Designing a minibinder against a Jeotgalibaca cupin protein

The target is a cupin type-2 domain-containing protein from Jeotgalibaca, possibly a single domain of it. Its binding site consists mostly of loops, where a methionine, prolines and histidines lie alongside acidic side chains.

Target sequence: MSEFVHQEDHFNPISDYSERAIAVYNDDLMAVKVRFNQLTDDRNMHQHMHQQLTYVVRGSFRFYKDDEEIVVKAGDSLLFEPHVRHGCIPLEVNSELFDIFTPMRDEFLDVTKSN

Starting binder, 78 residues: QESPRDKFVRLFAEFVKKNGYKVSPEITYQDAKSIYRQMKKVGADNVPGLKAFHDRYMGKYIDFEPLLAAVRAFDASQ

Here is the predicted structure of the unmutated complex.
């Protein structure tokens, strides 16, 4: 498990256009930050067993859920059920997400893994 | 020296392939670490707990009885 409070971000690149920082976590949930430092057309569609709550911290995004899409902005939140196919593209440089997973995504502790 | 977690991840991938379950390799490996953590939390002897976990996250893809047998066999080998 992490420290009780997270105050310093350590971003690692996860693609040419994005980077991730691990925030707080325990065995049941994990929070991460994802910052998009470049615009991209890569939706990066993926799926995982983990339920995901996404909060838009800054900027705006086009999110995709299967074949549906929606534009979201800072202050909005999204929920993805287990195994739901999803992805996004930033609409502004330096757009940022705060993602919470349950159960925790153990693979994100291996800094070489993406998604 | 392979850790118990890494051993489980490897054996879980073999289990999925041998039983003909159709999941992508990335889902199999990424999910397997989380499955190991949940299995350790619930405990191999807690069948209702393992069933609830299975039904929530894997019921569309993997049958419970073969999974339960595999989890118990792995746990006994540790």
């Amino acid at each position: 498990m992490s420290e009780f409070v997270h105050q310093e971000d350590h971003f690692n690149p996860i693609s040419d256009y994005s980077e991730r920082a691990i925030a707080v976590y325990n065995d049941d949930l994990m929070a991460v930050k994802v910052r998009f430092n470049q615009l991209t057309d890569d939706r990066n569609m993926h799926q995982h067993m983990h339920q995901q709550l996404t909060y838009v911290v800054r900027g705006s995004f086009r999110f995709y859920k299967d074949d549906e899409e929606i534009v979201v902005k800072a202050g909005d939140s999204l929920l993805f059920e287990p195994h739901v196919r999803h992805g996004c593209i930033p609409l502004e440089v330096n757009s940022e997400l705060f993602d919470i997973f349950t159960p925790m995504r153990d693979e994100f502790l291996d800094v070489t893994k993406s998604n | 020296q392979e850790s118990p977690r890494d051993k489980f991840v490897r054996l879980f991938a073999e289990f999925v392939k041998k039983n003909g379950y159709k999941v992508s390799p990335e889902i199999t490996y990424q999910d397997a670490k989380s499955i190991y953590r949940q299995m350790k939390k619930v405990g191999a002897d807690n069948v209702p707990g393992l069933k609830a976990f299975h039904d929530r996250y894997m019921g569309k893809y993997i049958d419970f009885e073969p999974l339960l047998a595999a989890v118990r066999a792995f746990d006994a080998s540790q």

The binder's second helix runs past target M49 and H50 and reaches the acidic D27, D28, D106, E107 and D110. Its third helix and the following loop meet target M49, P82, H83 and P103. All structures and binding effects here are computed, not measured. Each step edits the binder and is compared with the baseline, the best design so far.

1. Binder K33, in helix 2, rests against target D106 and E107, forms a salt bridge with D110 and lies near the like-charged K113. What is the binding outcome of K33L? A predicted reduction, so the baseline stays. The variant has no reliable pose. In this setting, losing the salt bridge may cost more than escaping target K113 saves.

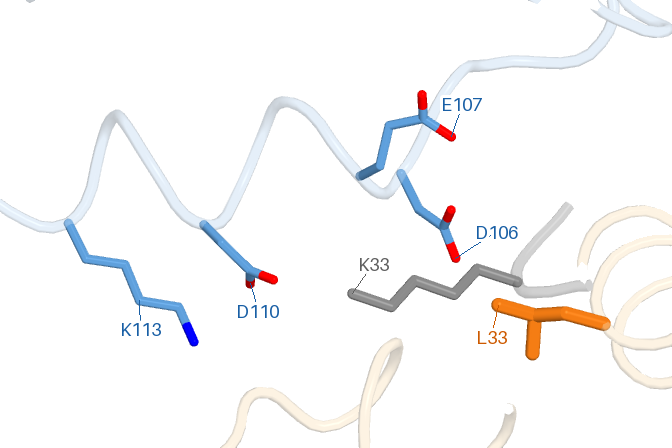
K33L with target D106, E107, D110 and K113, showing the old side chain in gray, the new one in orange and target residues in blue. In every panel, a dashed line is a polar contact in that particular model; the text follows the consensus of the predictions, so the two can differ.

2. Binder A70, in helix 4, makes no lasting contact with the target. Would A70F improve, impair or maintain binding? It likely improves it, and A70F enters the baseline. F70 makes no lasting contact either, but binder Q38 gains a hydrogen bond to the backbone of target D27. The benefit seems indirect, perhaps through altered packing of the binder's helices.

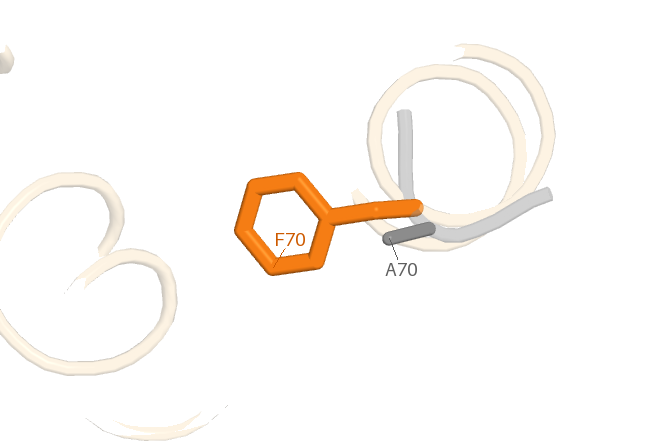
A70F, with no target residue close enough to draw.

3. Binder K33 still touches target D106 and E107 and pairs with D110. Is K33L worth making on this baseline? Probably not; binding is predicted to fall sharply. No dependable complex emerges. The lysine no longer has target K113 close by, so removing it may now sacrifice an attraction without relieving a repulsion.

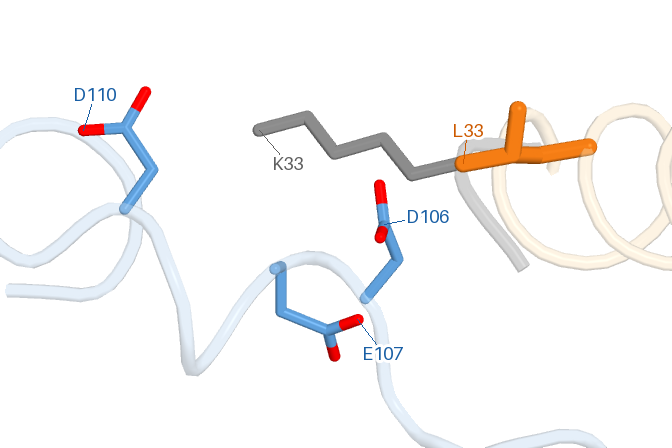
K33L with target D106, E107 and D110.

4. Binder G49, in helix 3, has no consistent partner on the target. Does G49A bring stronger binding than the baseline's? No, modelled binding weakens greatly. The binder's placement becomes uncertain. Alanine usually suits a helix better than glycine does, and the contacts do not explain the loss.

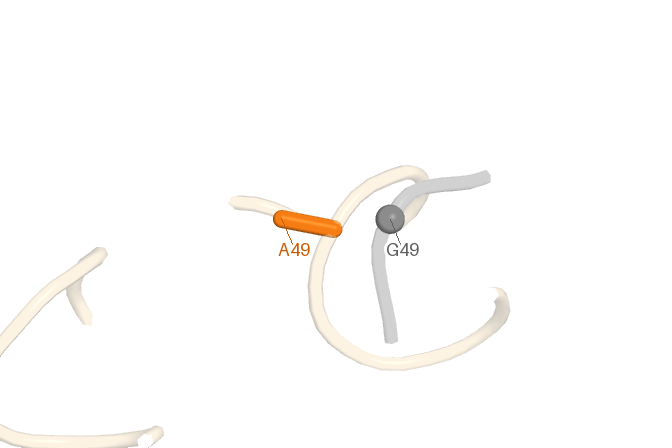
G49A, with no target residue near enough to show.

5. Binder Q30, in helix 2, leans on target E107. What does Q30E do to affinity? It lowers predicted affinity steeply. No trustworthy pose is found. Glutamate keeps nearly the same shape but adds a negative charge, which target E107 plausibly repels.

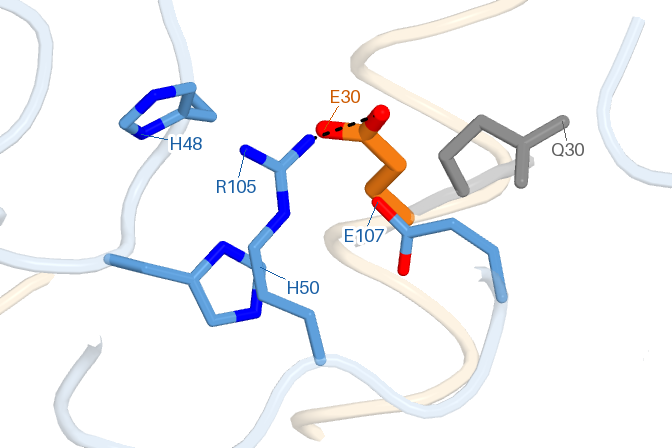
Q30E with target H48, H50, R105 and E107.

6. Binder Y57, in helix 3, nestles among target M49, P82, T102 and P103, while its backbone hydrogen-bonds to H83. What follows for binding from Y57N? A large predicted reduction. The binder cannot be placed reliably. Small, polar asparagine probably cannot cover the largely nonpolar surface that the ring occupies.

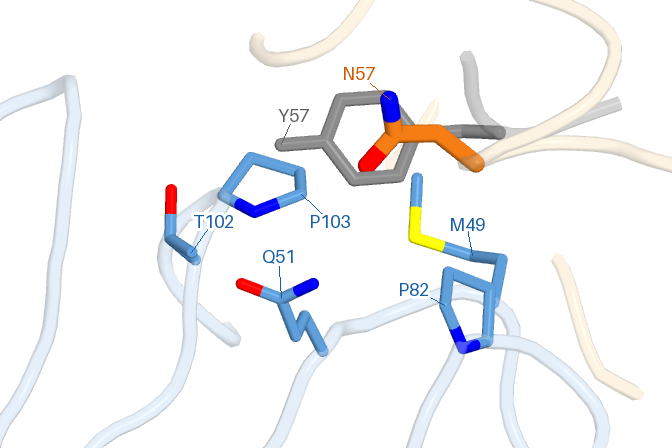
Y57N with target M49, Q51, P82, T102 and P103.

7. In binder helix 2, I35 touches target M49 and K41 pairs with target D28; binder Y61, in a loop, rests on target H83. Do I35M, K41P and Y61F together improve, impair or maintain binding? They likely impair it severely. The pose is unresolved. Proline is a reasonable suspect, since it removes a charge and tends to disrupt helices, but this step isolates no edit.

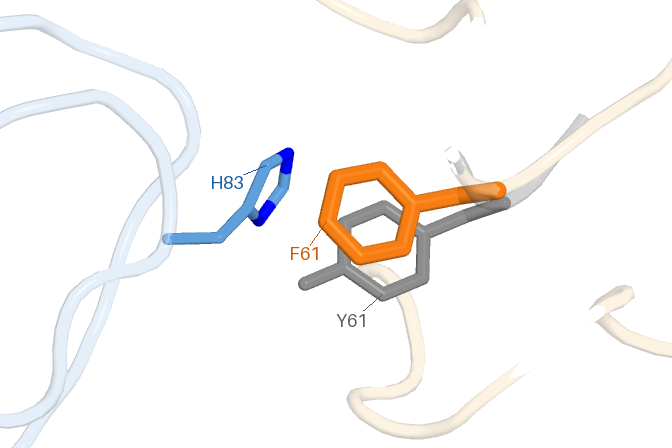
Y61F with target H83.

8. Binder Q38, in helix 2, hydrogen-bonds to the backbone of target D27 and touches P103. Is Q38Y worth making? Probably not; a large fall in binding is predicted. No clear binding arrangement remains. A bulky ring may be unable to fit beside target P103 while reproducing the amide's hydrogen bond.

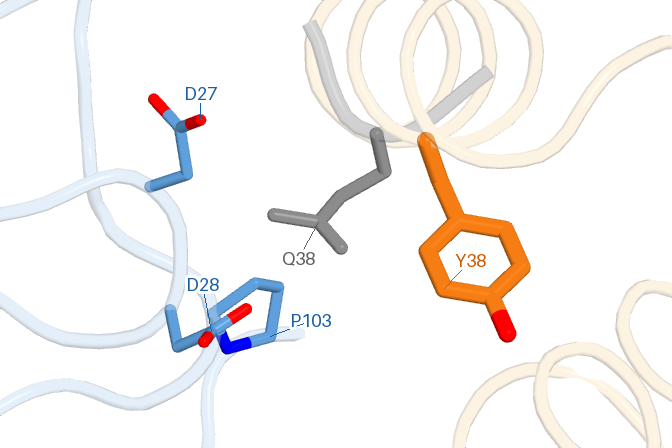
Q38Y with target D27, D28 and P103.

9. Binder Y57 lies against target M49, P82, T102 and P103. Does Y57E strengthen binding over the baseline? No, computed binding is far weaker. The complex is left uncertain. As with asparagine, the ring is lost, and placing a charge against methionine and prolines is probably costly too.

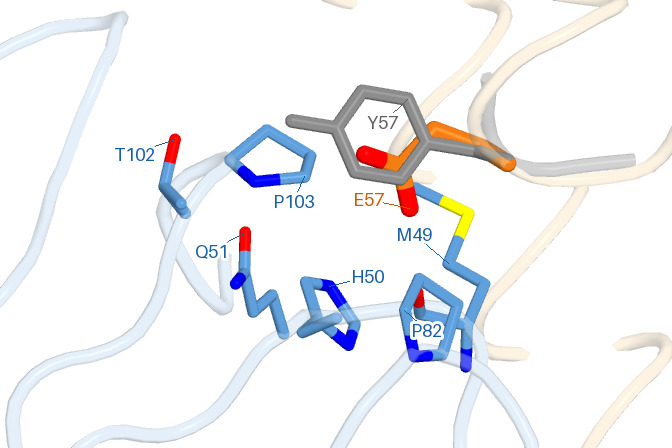
Y57E laid onto the earlier design's pose, with target M49, P82, T102 and P103.

10. Binder S34, in helix 2, hydrogen-bonds to target H50 and the backbones of M104 and D106. Binder Q30 touches target E107, and binder Q38 meets target D27 and P103. What do Q30R, S34E and Q38K do to affinity? They lower it greatly in the prediction. No credible pose results. Glutamate may crowd the serine's niche and repel target D106, though any of the three could be responsible.

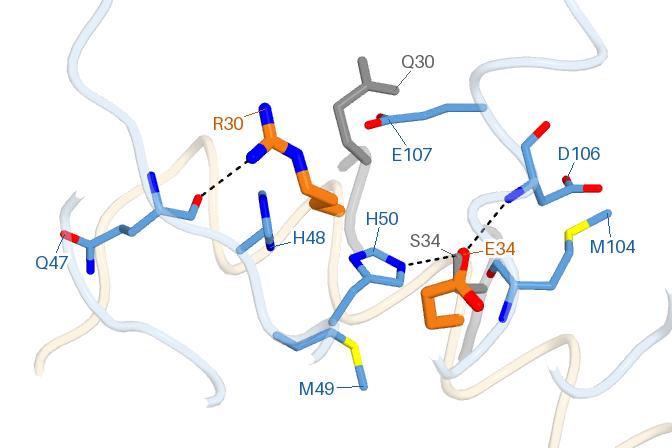
S34E and Q30R with target H48, M49, H50, M104, D106 and E107.

11. Binder D31, in helix 2, touches target H48 and M49 and hydrogen-bonds to the M49 backbone. What is the binding outcome of D31N? A large computed reduction. The binder's position is poorly defined. Asparagine is similar in size and can also form hydrogen bonds, so the contacts offer no clear explanation.

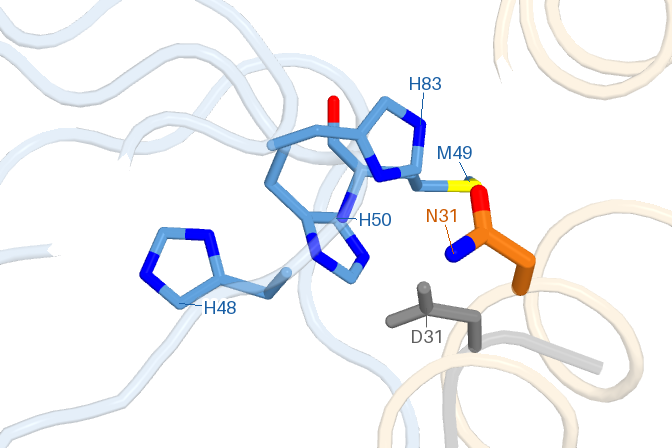
D31N laid onto the earlier design's pose, with target H48, M49, H50 and H83.

12. Binder R5, in helix 1, forms salt bridges with target D106 and D110. Binder Q38 meets target D27 and P103, and binder Y61 meets target H83. Would R5E, Q38E and Y61K improve, impair or maintain binding? They likely impair it heavily. There is no dependable pose. Two new negative charges facing acidic patches suggest repulsion, but their effect cannot be separated from losing the ring at position 61.

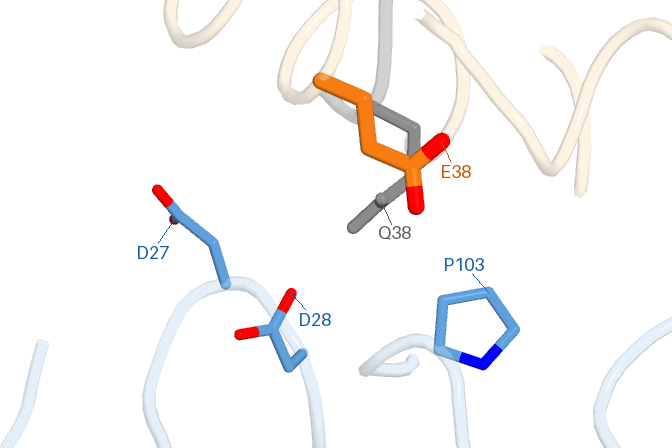
Q38E laid onto the earlier design's pose, with target D27, D28 and P103.

13. Binder Q30 contacts target E107, binder Q38 contacts target D27 and P103, and binder Y57 covers the patch around target M49 and P82. Are Q30I, Q38L and Y57R worthwhile? Probably not; binding is expected to drop steeply. Placement is again unreliable. Leucine cannot make glutamine's side-chain hydrogen bond, and arginine brings charge to a nonpolar patch, but each edit's share is unknown.

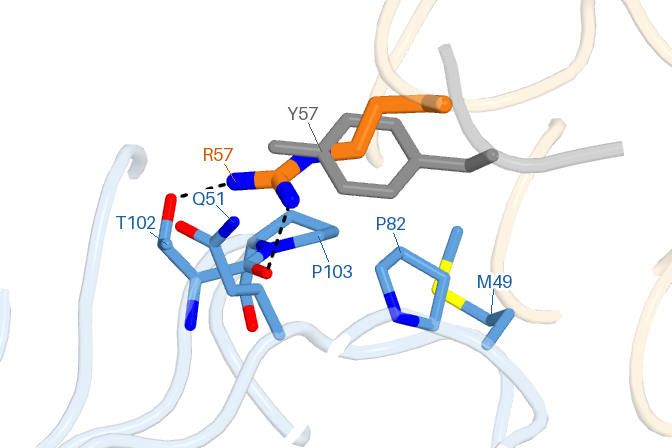
Y57R with target M49, Q51, P82, T102 and P103.

14. Binder F53 and Y57, both in helix 3, press on target M49, while binder Q38 bonds to the target D27 backbone. Do Q38R, F53I and Y57F give stronger binding than the baseline's? No, predicted binding is much weaker. No firm pose emerges. Y57F keeps a ring, so suspicion may fall on the other two edits, although the missing hydroxyl could also matter.

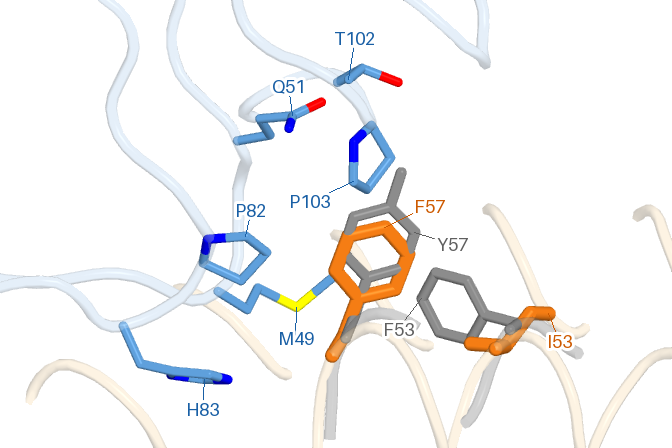
Y57F and F53I with target M49, Q51, P82, H83, T102 and P103.

15. Binder Y61 rests on target H83. What does Y61D do to affinity? It lowers predicted affinity, and the baseline still carries only A70F. D61 merely grazes target H83, suggesting that a short carboxylate cannot replace the broad face of a ring against the histidine.

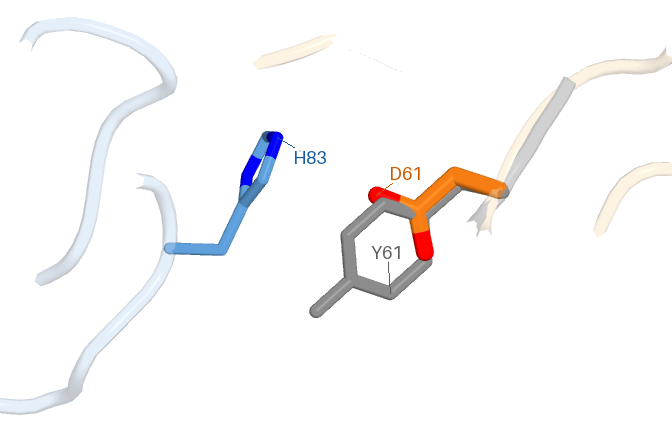
Y61D with target H83.

16. Binder D31 touches target H48 and M49 and bonds to the M49 backbone. Binder G49 has no lasting contact, and binder Y61 lies on target H83. What is the binding outcome of D31F, G49A and Y61F? A predicted improvement, and all three join the baseline. F31 sits against target M49 and H83, F61 keeps the H83 contact, and A49 still has no consistent partner. Binder Y29 gains a hydrogen bond to target D110, and binder Q30 now touches target H48 and bonds to the M49 backbone. Binder I27 leaves target Q47, while binder Q30 and K33 leave target E107. Added nonpolar contact and a shift of helix 2 may explain the gain. No single edit earns the credit, and G49A alone was strongly unfavorable.

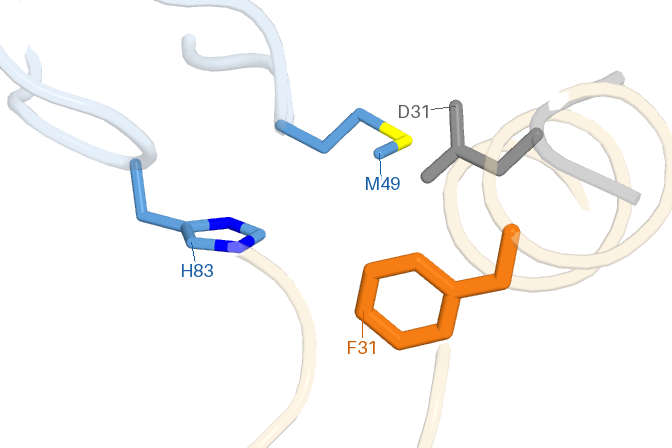
D31F with target M49 and H83, the old binder laid onto the new pose.

17. Binder K33 now touches target D106 and forms a salt bridge with D110. Would K33L improve, impair or maintain binding here? It likely improves it, and the edit is carried forward. L33 lies against target D106 and E107, although binder R5 loses its salt bridge to target D106. This edit lost twice before, so its surroundings matter. With the interface rearranged and binder Y29 holding target D110, leucine's packing may be worth more than lysine's charge.

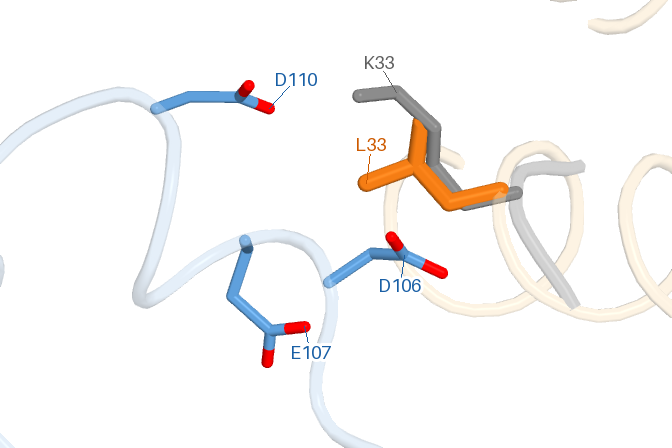
K33L with target D106, E107 and D110.

18. Binder Q30 now fits against target H48, M49, H50 and E107, hydrogen-bonding to E107 and the M49 backbone. Is Q30R worth making? Probably not; binding is predicted to fall a long way. R30 forms a salt bridge with target E107, and binder Y57 gains a hydrogen bond to target Q51. However, R30 gives up the contacts with target H48 through H50 and approaches the positive R105, costs that apparently outweigh the gains.

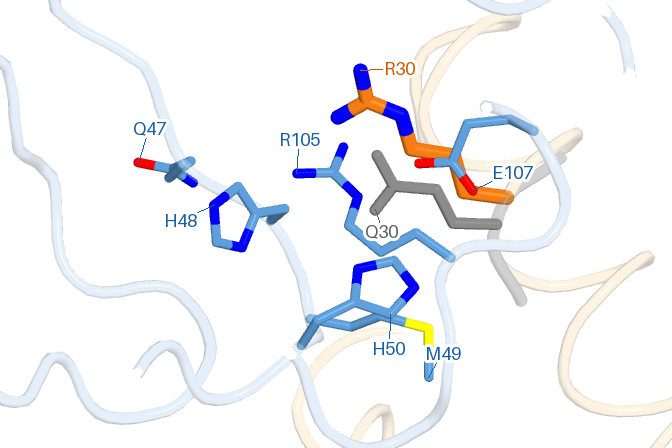
Q30R with target H48, M49, H50, R105 and E107.

19. Binder E26, in helix 2, only brushes target N115. Binder Q30 links target M49 and E107, and binder F61 rests on target H83. Do E26N, Q30H and F61W strengthen binding over the baseline? No, modelled binding weakens greatly, so none is kept. The pose is uncertain. Histidine may miss glutamine's hydrogen bonds, or tryptophan may be too large, but the three edits cannot be disentangled.

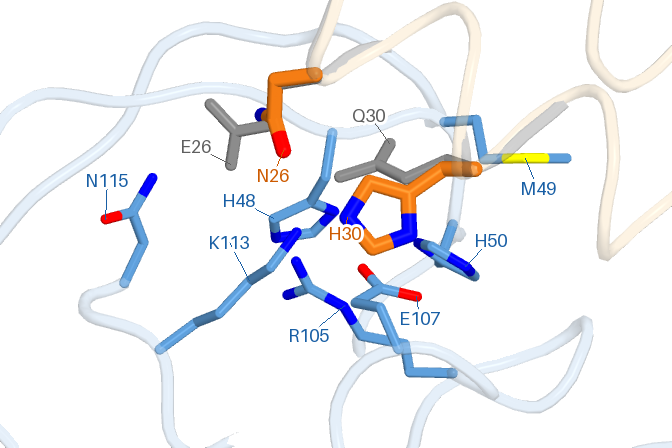
Q30H and E26N laid onto the earlier design's pose, with target H48, M49, H50, E107 and N115.

The best design is the one from step 17. It carries D31F, K33L, G49A, Y61F and A70F, has a confidently modelled interface, and is predicted to bind far better than the start.

Final sequence: QESPRDKFVRLFAEFVKKNGYKVSPEITYQFALSIYRQMKKVGADNVPALKAFHDRYMGKFIDFEPLLAFVRAFDASQ

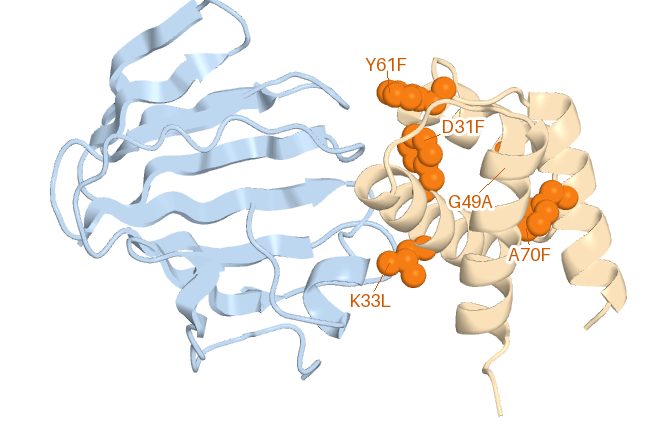
The whole final complex, with the target pale blue, the binder pale orange and side chains that differ from the start as orange spheres.

The predictions favor aromatic coverage of the target's methionine, proline and histidine patch. Binder Y57 covers target M49, P82, T102 and P103, binder F31 and F61 meet target H83, and binder F53 meets target P103. They also favor a neutral glutamine at binder position 30, bonding to both the target M49 backbone and E107. The small binder S34 stays beside target M49, though it was never edited alone.

Around that patch, the favored design answers acidic residues with positive ones: binder R5 pairs with target D110, R37 with target D27 and D106, K41 with target D28, and R56 with target E81. These pairings were not tested individually. Binder Y29 adds a hydrogen bond to target D110, and binder F70 appears to help from outside the interface.

The predictions disfavor short polar or acidic replacements for the binder's rings at 57 and 61, either charge at 30, asparagine at 31 and tyrosine at 38. At binder position 33, they favor lysine in the earlier interface and leucine only once the neighboring contacts have shifted.